The target was a glutaredoxin family protein from the bacterial candidate phyla, with the sequence: MSNSTPQIIVYSASWCAFCHAAKQYFDKLGVAYTERDVEQNPQYAEESVEKSGQMGIPVIDINGTVIVGFDRPKIDAALAAAKS

The starting design was a minibinder of 69 residues: SMSKIDRAIARAKWLRKYGPDHPEFKAMLDAAIKVLEDFRKELPEEEQDKIAELISRHIDMFMRYKLAQ

The predicted pose of the binder on its target:
């Protein structure tokens, strides 16, 4: 809905350490994100696999740029691109 | 007395050096060490304790279910 704010989706599960790391990083940056729990919602697991081509989490979608795992350099680049 | 995150880092590094020679495990440990070291510098202690606990559990589960196969 927002035209100027990056749309960030984090496919996650409560047991996932690197998912928690990703969420903590976004919290630290003050950046809003939508969490999609793949354990509680099988459709989100299917979405995650469709977007990323693999079954692992986290999968992080920043304005359509799909990042597998908590890859801080790729996240930073995608966020910078969203701001320009 | 070492903090939870310092103990998690030390354990991950010990496993990286002396633990199973399994590429996926090594890659996961490298990622874990980087997260822990970065967050040790950047987050308050309460959040450090939380990520240290979760990563330690992740390592335990990886060893139990991925390496035991």
């Amino acid at each position: 809905m927002s035209n100027s704010t990056p749309q960030i989706i984090v496919y996650s599960a409560s047991w996932c350490a690197f998912c928690h790391a990703a969420k903590q990083y976004f919290d630290k940056l003050g950046v809003a994100y939508t969490e999609r729990d793949v354990e509680q919602n099988p459709q989100y697991a299917e979405e995650s696999v469709e977007k990323s081509g693999q079954m692992g989490i986290p999968v992080i979608d920043i304005n359509g740029t799909v990042i597998v795992g908590f890859d801080r350099p790729k996240i930073d680049a995608a966020l910078a691109a969203a701001k320009s | 007395s070492m903090s939870k995150i310092d103990r998690a880092i030390a354990r991950a590094k010990w496993l990286r050096k002396y633990g199973p020679d399994h590429p996926e495990f090594k890659a996961m440990l490298d990622a874990a060490i980087k997260v822990l070291e970065d967050f040790r510098k950047e987050l308050p202690e309460e959040e450090q304790d939380k990520i240290a606990e979760l990563i330690s559990r992740h390592i335990d589960m990886f060893m139990r279910y991925k390496l035991a196969q």

The site lay along a target helix bearing Ala17, Phe18, His20, Ala21, Gln24 and Lys28, with Phe70 and Arg72 nearby. From the binder's second helix, Ala31 and Val35 rested on target Phe18, Val35 also reached Phe70, and Phe39 lay against Ala21, Gln24 and Phe70. Binder Asp38 and Glu42 formed salt bridges with target Arg72, while Glu42 and the loop residue Leu43 leaned on target Lys28. From the binder's third helix, Glu47 hydrogen-bonded to target Gln24, and Lys50, Ile51, Leu54 and His58 ran along the target from Ala21 to Ala17.

All structures and effects described here came from computational prediction, and real binding may differ. Each step made substitutions in the working design, the best binder up to that point, and was compared with it.

The first step, Phe39Ile in the second helix, was predicted to impair binding severely. The phenyl ring had spanned target Ala21, Gln24 and Phe70, and with isoleucine the binder could not be placed reliably on the target. An alanine on a helix surface leaves room for a large partner, and a shorter, branched side chain probably could not cover the space over Ala21 as the flat ring had.

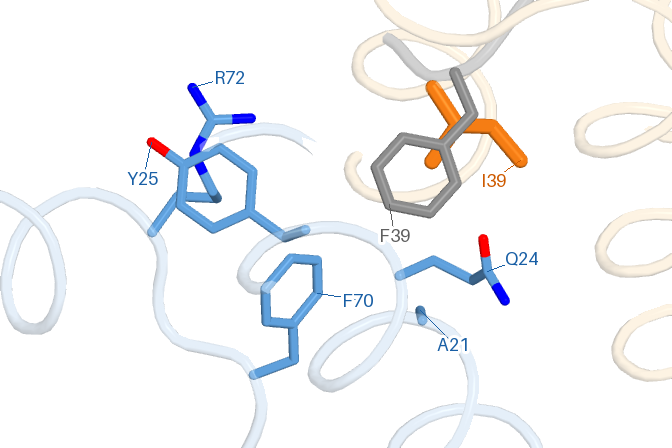
Phe39Ile, with the old side chain in gray, the new one in orange, and target Ala21, Gln24, Tyr25, Phe70 and Arg72 in blue. Dashes in these pictures mark polar contacts in a single prediction; some don't hold up in repeat predictions, and the text doesn't count them.

With Ile55Met, in the third helix, predicted affinity increased. Isoleucine had only grazed target Ala17, whereas methionine settled against both Ala17 and Phe18. Its longer, unbranched chain apparently reached a nonpolar surface that had been just out of range. Met55 became part of the working design.

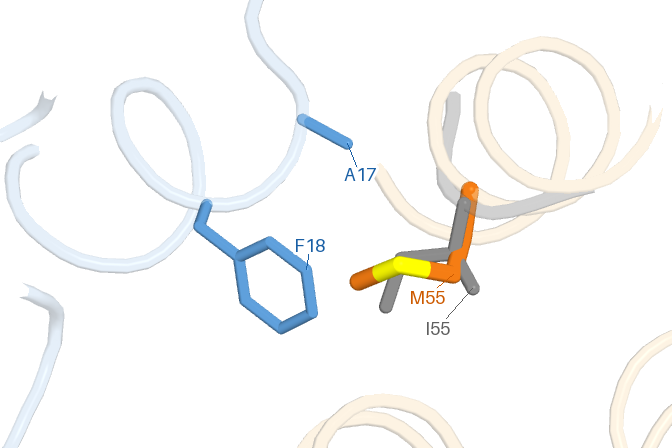
Ile55Met beside target Ala17 and Phe18.

Ala32Glu, Phe39Arg and His58Met together gave a variant predicted to bind much worse. No dependable complex emerged. Previously, binder Ala32 had sat at the edge of target Phe18, and binder His58 had rested on Ala17 and Phe18. Placing charges at positions 32 and 39, next to largely nonpolar surface, was a plausible cause, although the individual effects could not be separated.

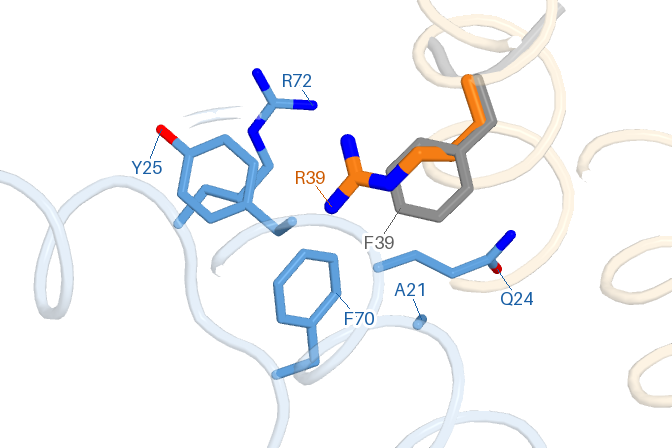
Phe39Arg, overlaid on the earlier design's pose, near target Ala21, Gln24 and Phe70.

The next step paired Ala31Ile with Phe39Leu, and predicted affinity decreased sharply. The variant had no well-defined position on the target. Isoleucine added bulk where alanine had met target Phe18, while leucine kept position 39 hydrophobic but removed its ring. Either change might have been responsible.

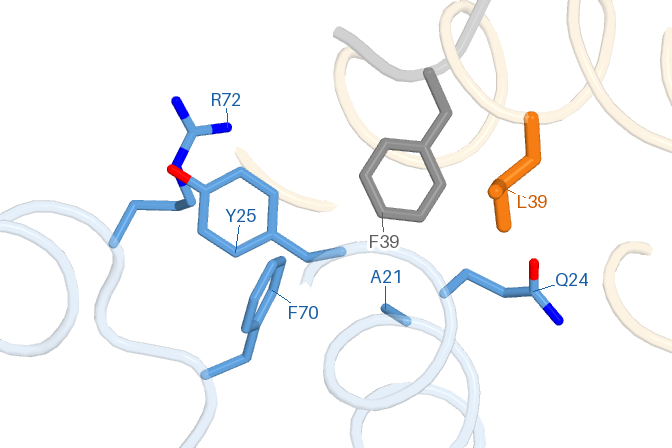
Phe39Leu with target Ala21, Gln24, Tyr25 and Phe70.

Combining Phe39Leu, Glu42Leu and Met55Gly was predicted to impair binding greatly. The bound arrangement became uncertain, but what had been removed was plain: the ring over target Ala21, a carboxylate paired with Arg72, and the side chain covering Ala17 and Phe18. Glycine also tends to destabilize helices, which may have added to the loss.

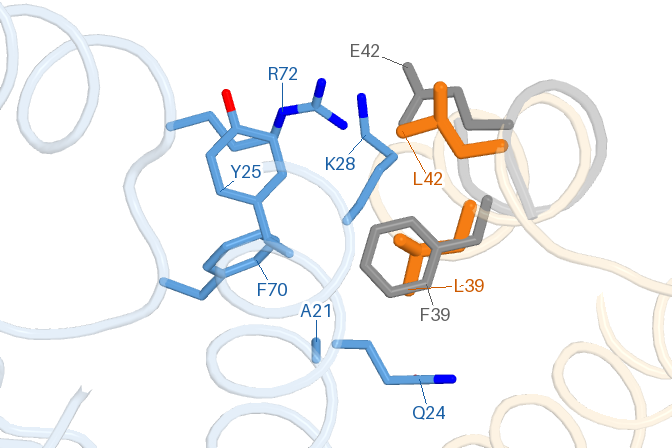
Phe39Leu and Glu42Leu, overlaid on the earlier design's pose, with target Ala21, Lys28, Phe70 and Arg72.

A variant carrying Met28Phe, Leu43Glu and Met55Phe was predicted to bind worse. The phenylalanines kept the partners of the methionines they replaced, target Phe18 for binder position 28 in the second helix, and Ala17 and Phe18 for position 55. Where binder Leu43 had lain against target Gln24 and Lys28, glutamate made a hydrogen bond to the former and a salt bridge to the latter. Neighbouring contacts shifted too, and binder Phe39 lost touch with target Phe70. Exposed polar pairs compete with water, so the new ones may not have repaid the disturbed packing.

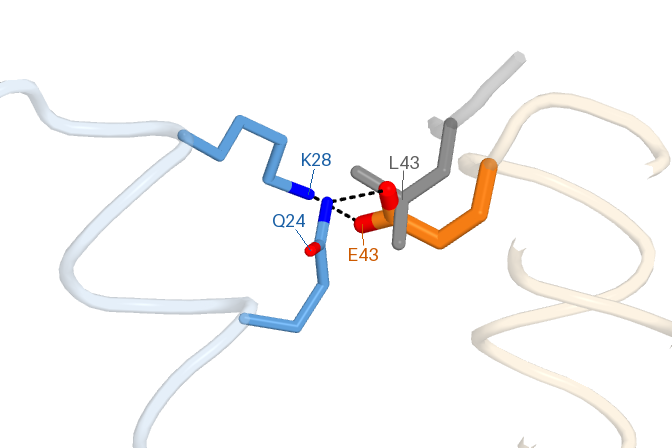
Leu43Glu beside target Gln24 and Lys28.

His22Asp and Lys50Glu, made together, were predicted to improve binding. Binder position 22 lay in a loop and had no lasting contact with the target before or after. In the third helix, Lys50 had simply rested against target His20, whereas glutamate hydrogen-bonded to both His20 and Gln24. A carboxylate is a good acceptor for imidazole and amide donors, making this the likelier source of the gain, though it was not tested alone. Both substitutions were carried forward.

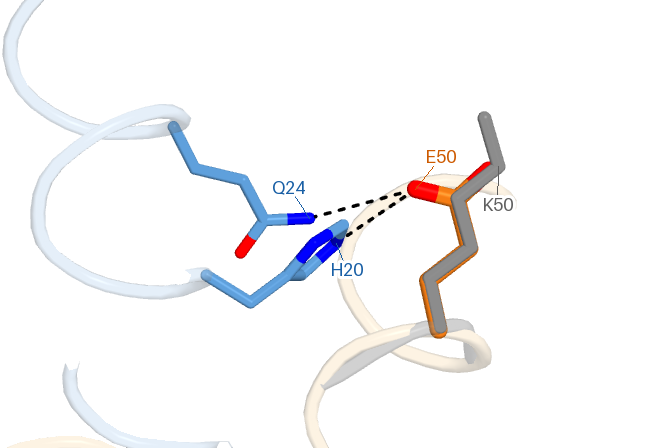
Lys50Glu beside target His20 and Gln24.

Predicted affinity decreased steeply with Val35Thr, Ile51Asn and His58Lys. Binder Val35 had contacted target Phe18 and Phe70, Ile51 had covered target His20 and Ala21, and His58 had met target Ala17 and Phe18. The variant could not be positioned with confidence. Each replacement was more polar than the original, and burying such groups against this surface probably cost more in lost hydration than it returned.

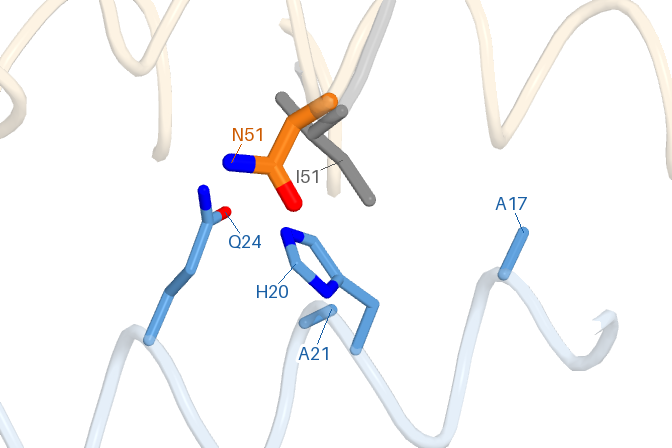
Ile51Asn, overlaid on the earlier design's pose, with target Ala17, His20, Ala21 and Gln24.

Glu50Met with Met55Trp produced a design predicted to bind far worse. No credible bound structure was available to explain the result. Methionine could not reproduce the carboxylate's hydrogen bonds to target His20 and Gln24, and a rigid indole may have been too large for the place beside Ala17 and Phe18.

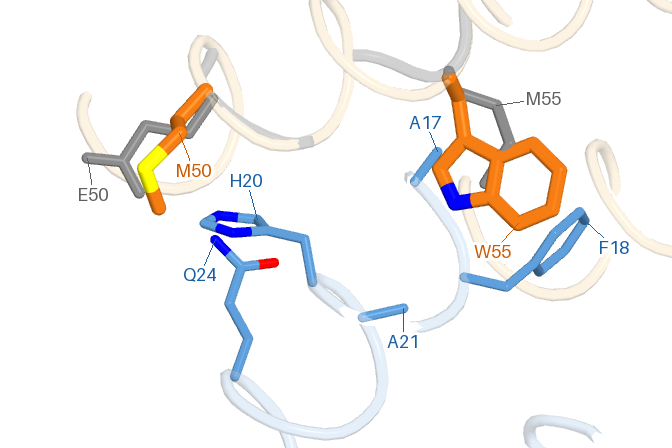
Glu50Met and Met55Trp, overlaid on the earlier design's pose, with target Ala17, Phe18, His20 and Gln24.

Ala31Met and Glu42Gln, both in the second helix, were predicted to impair binding markedly. Met31 extended beyond target Phe18 to Phe70 and Arg72. Gln42, being neutral, gave up the salt bridge to Arg72 and only brushed target Gln24 and Lys28. Binder Asp38 also lost its bridge to Arg72, while Phe39 parted from target Phe70 and Leu43 from target Lys28. Some packing was gained elsewhere, but it apparently could not make up for these losses, which left the arginine without its acidic partners on the binder.

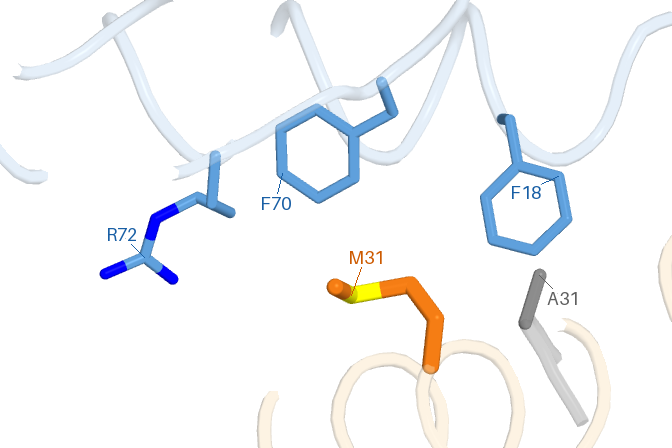
Ala31Met with target Phe18, Phe70 and Arg72.

When Phe39Leu was made alone, predicted affinity decreased greatly. The contacts with target Ala21, Gln24 and Phe70 gave way to an uncertain placement of the whole binder. This substitution was thus enough to account for the earlier losses in which it had taken part, and its companions in those steps could not be judged. Since leucine, like isoleucine, is strongly hydrophobic, the site seemed to require the size and shape of a ring.

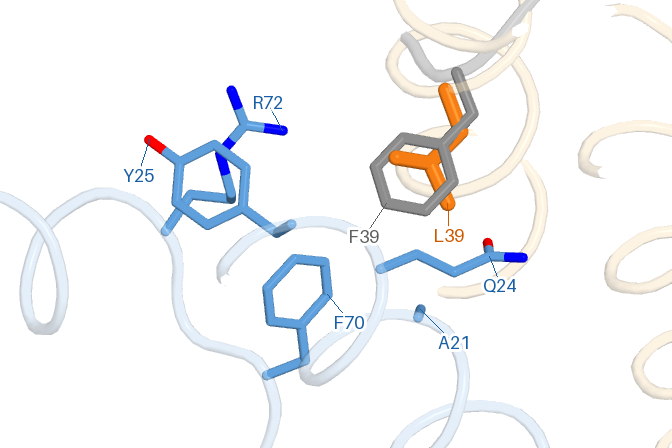
Phe39Leu among target Ala21, Gln24, Tyr25, Phe70 and Arg72.

The combination of Val35Ile, Phe39Leu and Glu50Gln was predicted to bind much worse. It yielded no trustworthy complex. If an extra carbon at position 35, near target Phe18 and Phe70, filled any of the space vacated by the ring, it was not enough. The effect of a neutral amide facing target His20 and Gln24 was masked by the change at position 39.

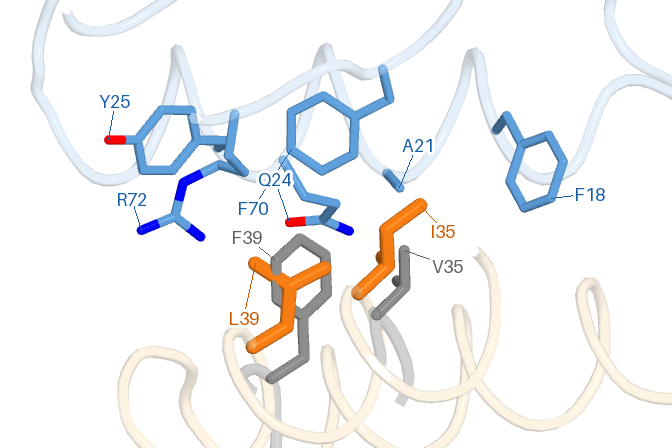
Phe39Leu and Val35Ile with target Phe18, Ala21, Gln24 and Phe70.

Ala31Gln left predicted affinity essentially unchanged. Glutamine lay against target Phe18 as alanine had, without the further contacts to Phe70 and Arg72 seen with methionine. The position evidently had room for a longer side chain but drew no clear benefit from this one, and the working design kept alanine at this step.

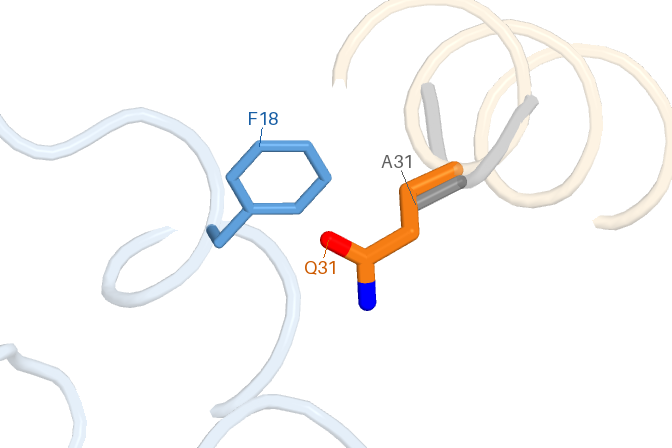
Ala31Gln beside target Phe18.

In the third helix, Ile51His and Leu54Phe were together predicted to impair binding strongly. Ile51 had covered target His20 and Ala21, but histidine met His20 and Gln24 instead. Phe54 touched target Ala17 and His20 just as leucine had. Binder Glu47 and Glu50 both lost their hydrogen bonds to Gln24, although His58 gained contacts with target Trp15 and the backbone of Ala17. The pattern suggested that the new rings had unsettled the helix, at the expense of its fit around Ala21 and Gln24.

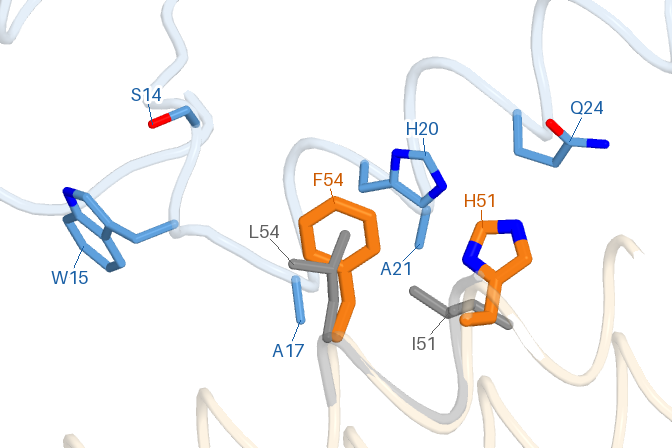
Ile51His and Leu54Phe with target Trp15, Ala17, His20, Ala21 and Gln24.

With Phe39Tyr, the design was predicted to bind worse. Tyrosine preserved the packing against target Ala21, Gln24 and Phe70 and added a hydrogen bond to the backbone of Ala21, while binder Glu42 gained a salt bridge to target Lys28. These contacts did not explain the decline, though stripping water from the hydroxyl may have carried a cost. The loss was smaller than with leucine or isoleucine, consistent with a preference for an aromatic ring.

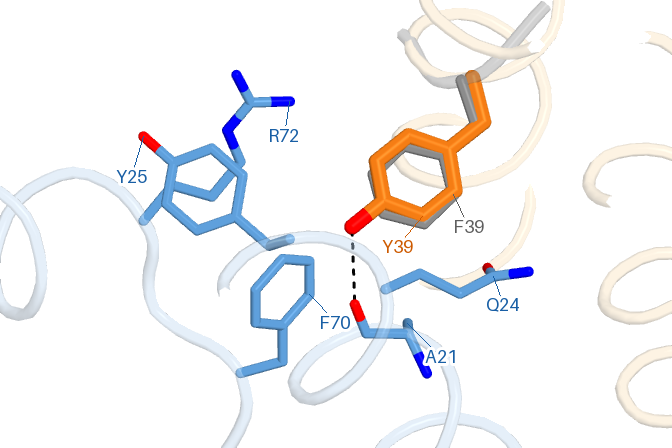
Phe39Tyr with target Ala21, Gln24, Tyr25 and Phe70.

A large decrease in predicted affinity followed Phe39Thr and Glu50Asn. The binder's location on the target was left unresolved. Small, polar threonine was probably a poor replacement for the ring over target Ala21, and asparagine, shorter than glutamate and uncharged, may have been less able to reach target His20 and Gln24.

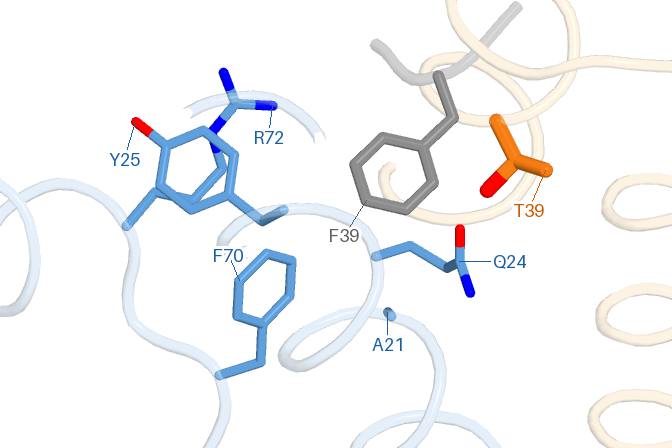
Phe39Thr near target Ala21, Gln24 and Phe70.

Trp14Tyr, Ala31Gln and Leu54Ala together gave a variant predicted to bind better. Binder position 14, in the first helix, made no persistent target contact with either side chain, and Gln31 kept the contact with target Phe18. Ala54 still touched target Ala17 but no longer reached His20, and binder Glu50 lost its hydrogen bond to that histidine. In exchange, binder His58 lay against target Trp15 and hydrogen-bonded to its backbone, and binder Met28 gained contact with target Phe18. A smaller residue at position 54 may have let the third helix settle toward Trp15. Ala31Gln alone had been neutral, but a contribution from Trp14Tyr could not be excluded. All three entered the working design.

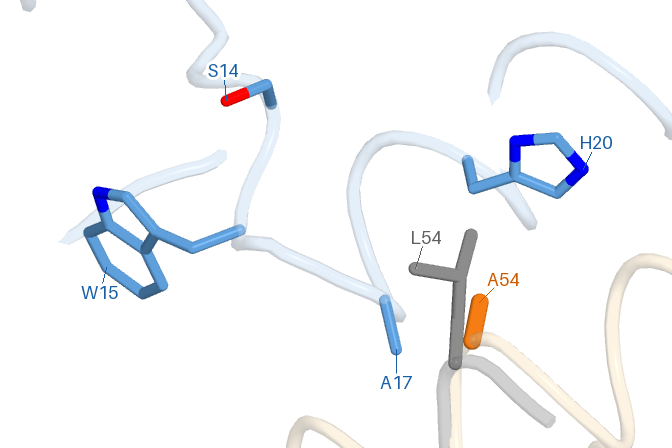
Leu54Ala with target Ser14, Trp15, Ala17 and His20.

This design was the best overall. It carried Trp14Tyr, His22Asp, Ala31Gln, Lys50Glu, Leu54Ala and Ile55Met, had a confidently modelled interface, and was predicted to bind far better than the starting design.

Its sequence was: SMSKIDRAIARAKYLRKYGPDDPEFKAMLDQAIKVLEDFRKELPEEEQDEIAEAMSRHIDMFMRYKLAQ

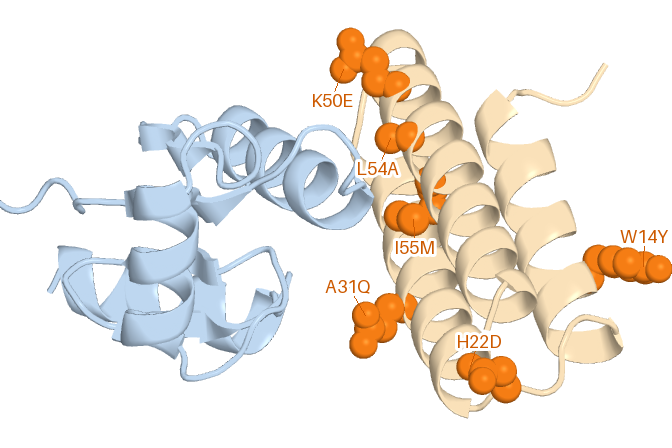
The whole final complex, with the target in pale blue, the binder in pale orange, and side chains that differ from the start as orange spheres.

The predictions favored, most clearly, phenylalanine at binder position 39, over target Ala21, Gln24 and Phe70. Leucine and isoleucine were very costly there, and even tyrosine fell short. Around that ring, the preferred designs kept nonpolar Val35 against target Phe18 and Phe70 and Ile51 against His20 and Ala21, with a flexible methionine at position 55 reaching Ala17 and Phe18. Position 31 accepted alanine or glutamine. A small residue at 54, with His58 meeting target Trp15, was favored as part of a combined change.

At the polar margins, the predictions favored acidic residues at binder positions 38 and 42 for target Arg72, and glutamate at 50 for target Gln24. Beyond replacing Phe39, the changes to avoid were known only from combined substitutions: polar or charged groups on the nonpolar patch, rings at positions 51, 54 and 55, and anything that separated Arg72 from its carboxylates. Added contacts did not in themselves raise predicted affinity, and the favored designs all kept the phenyl ring and those salt bridges in place.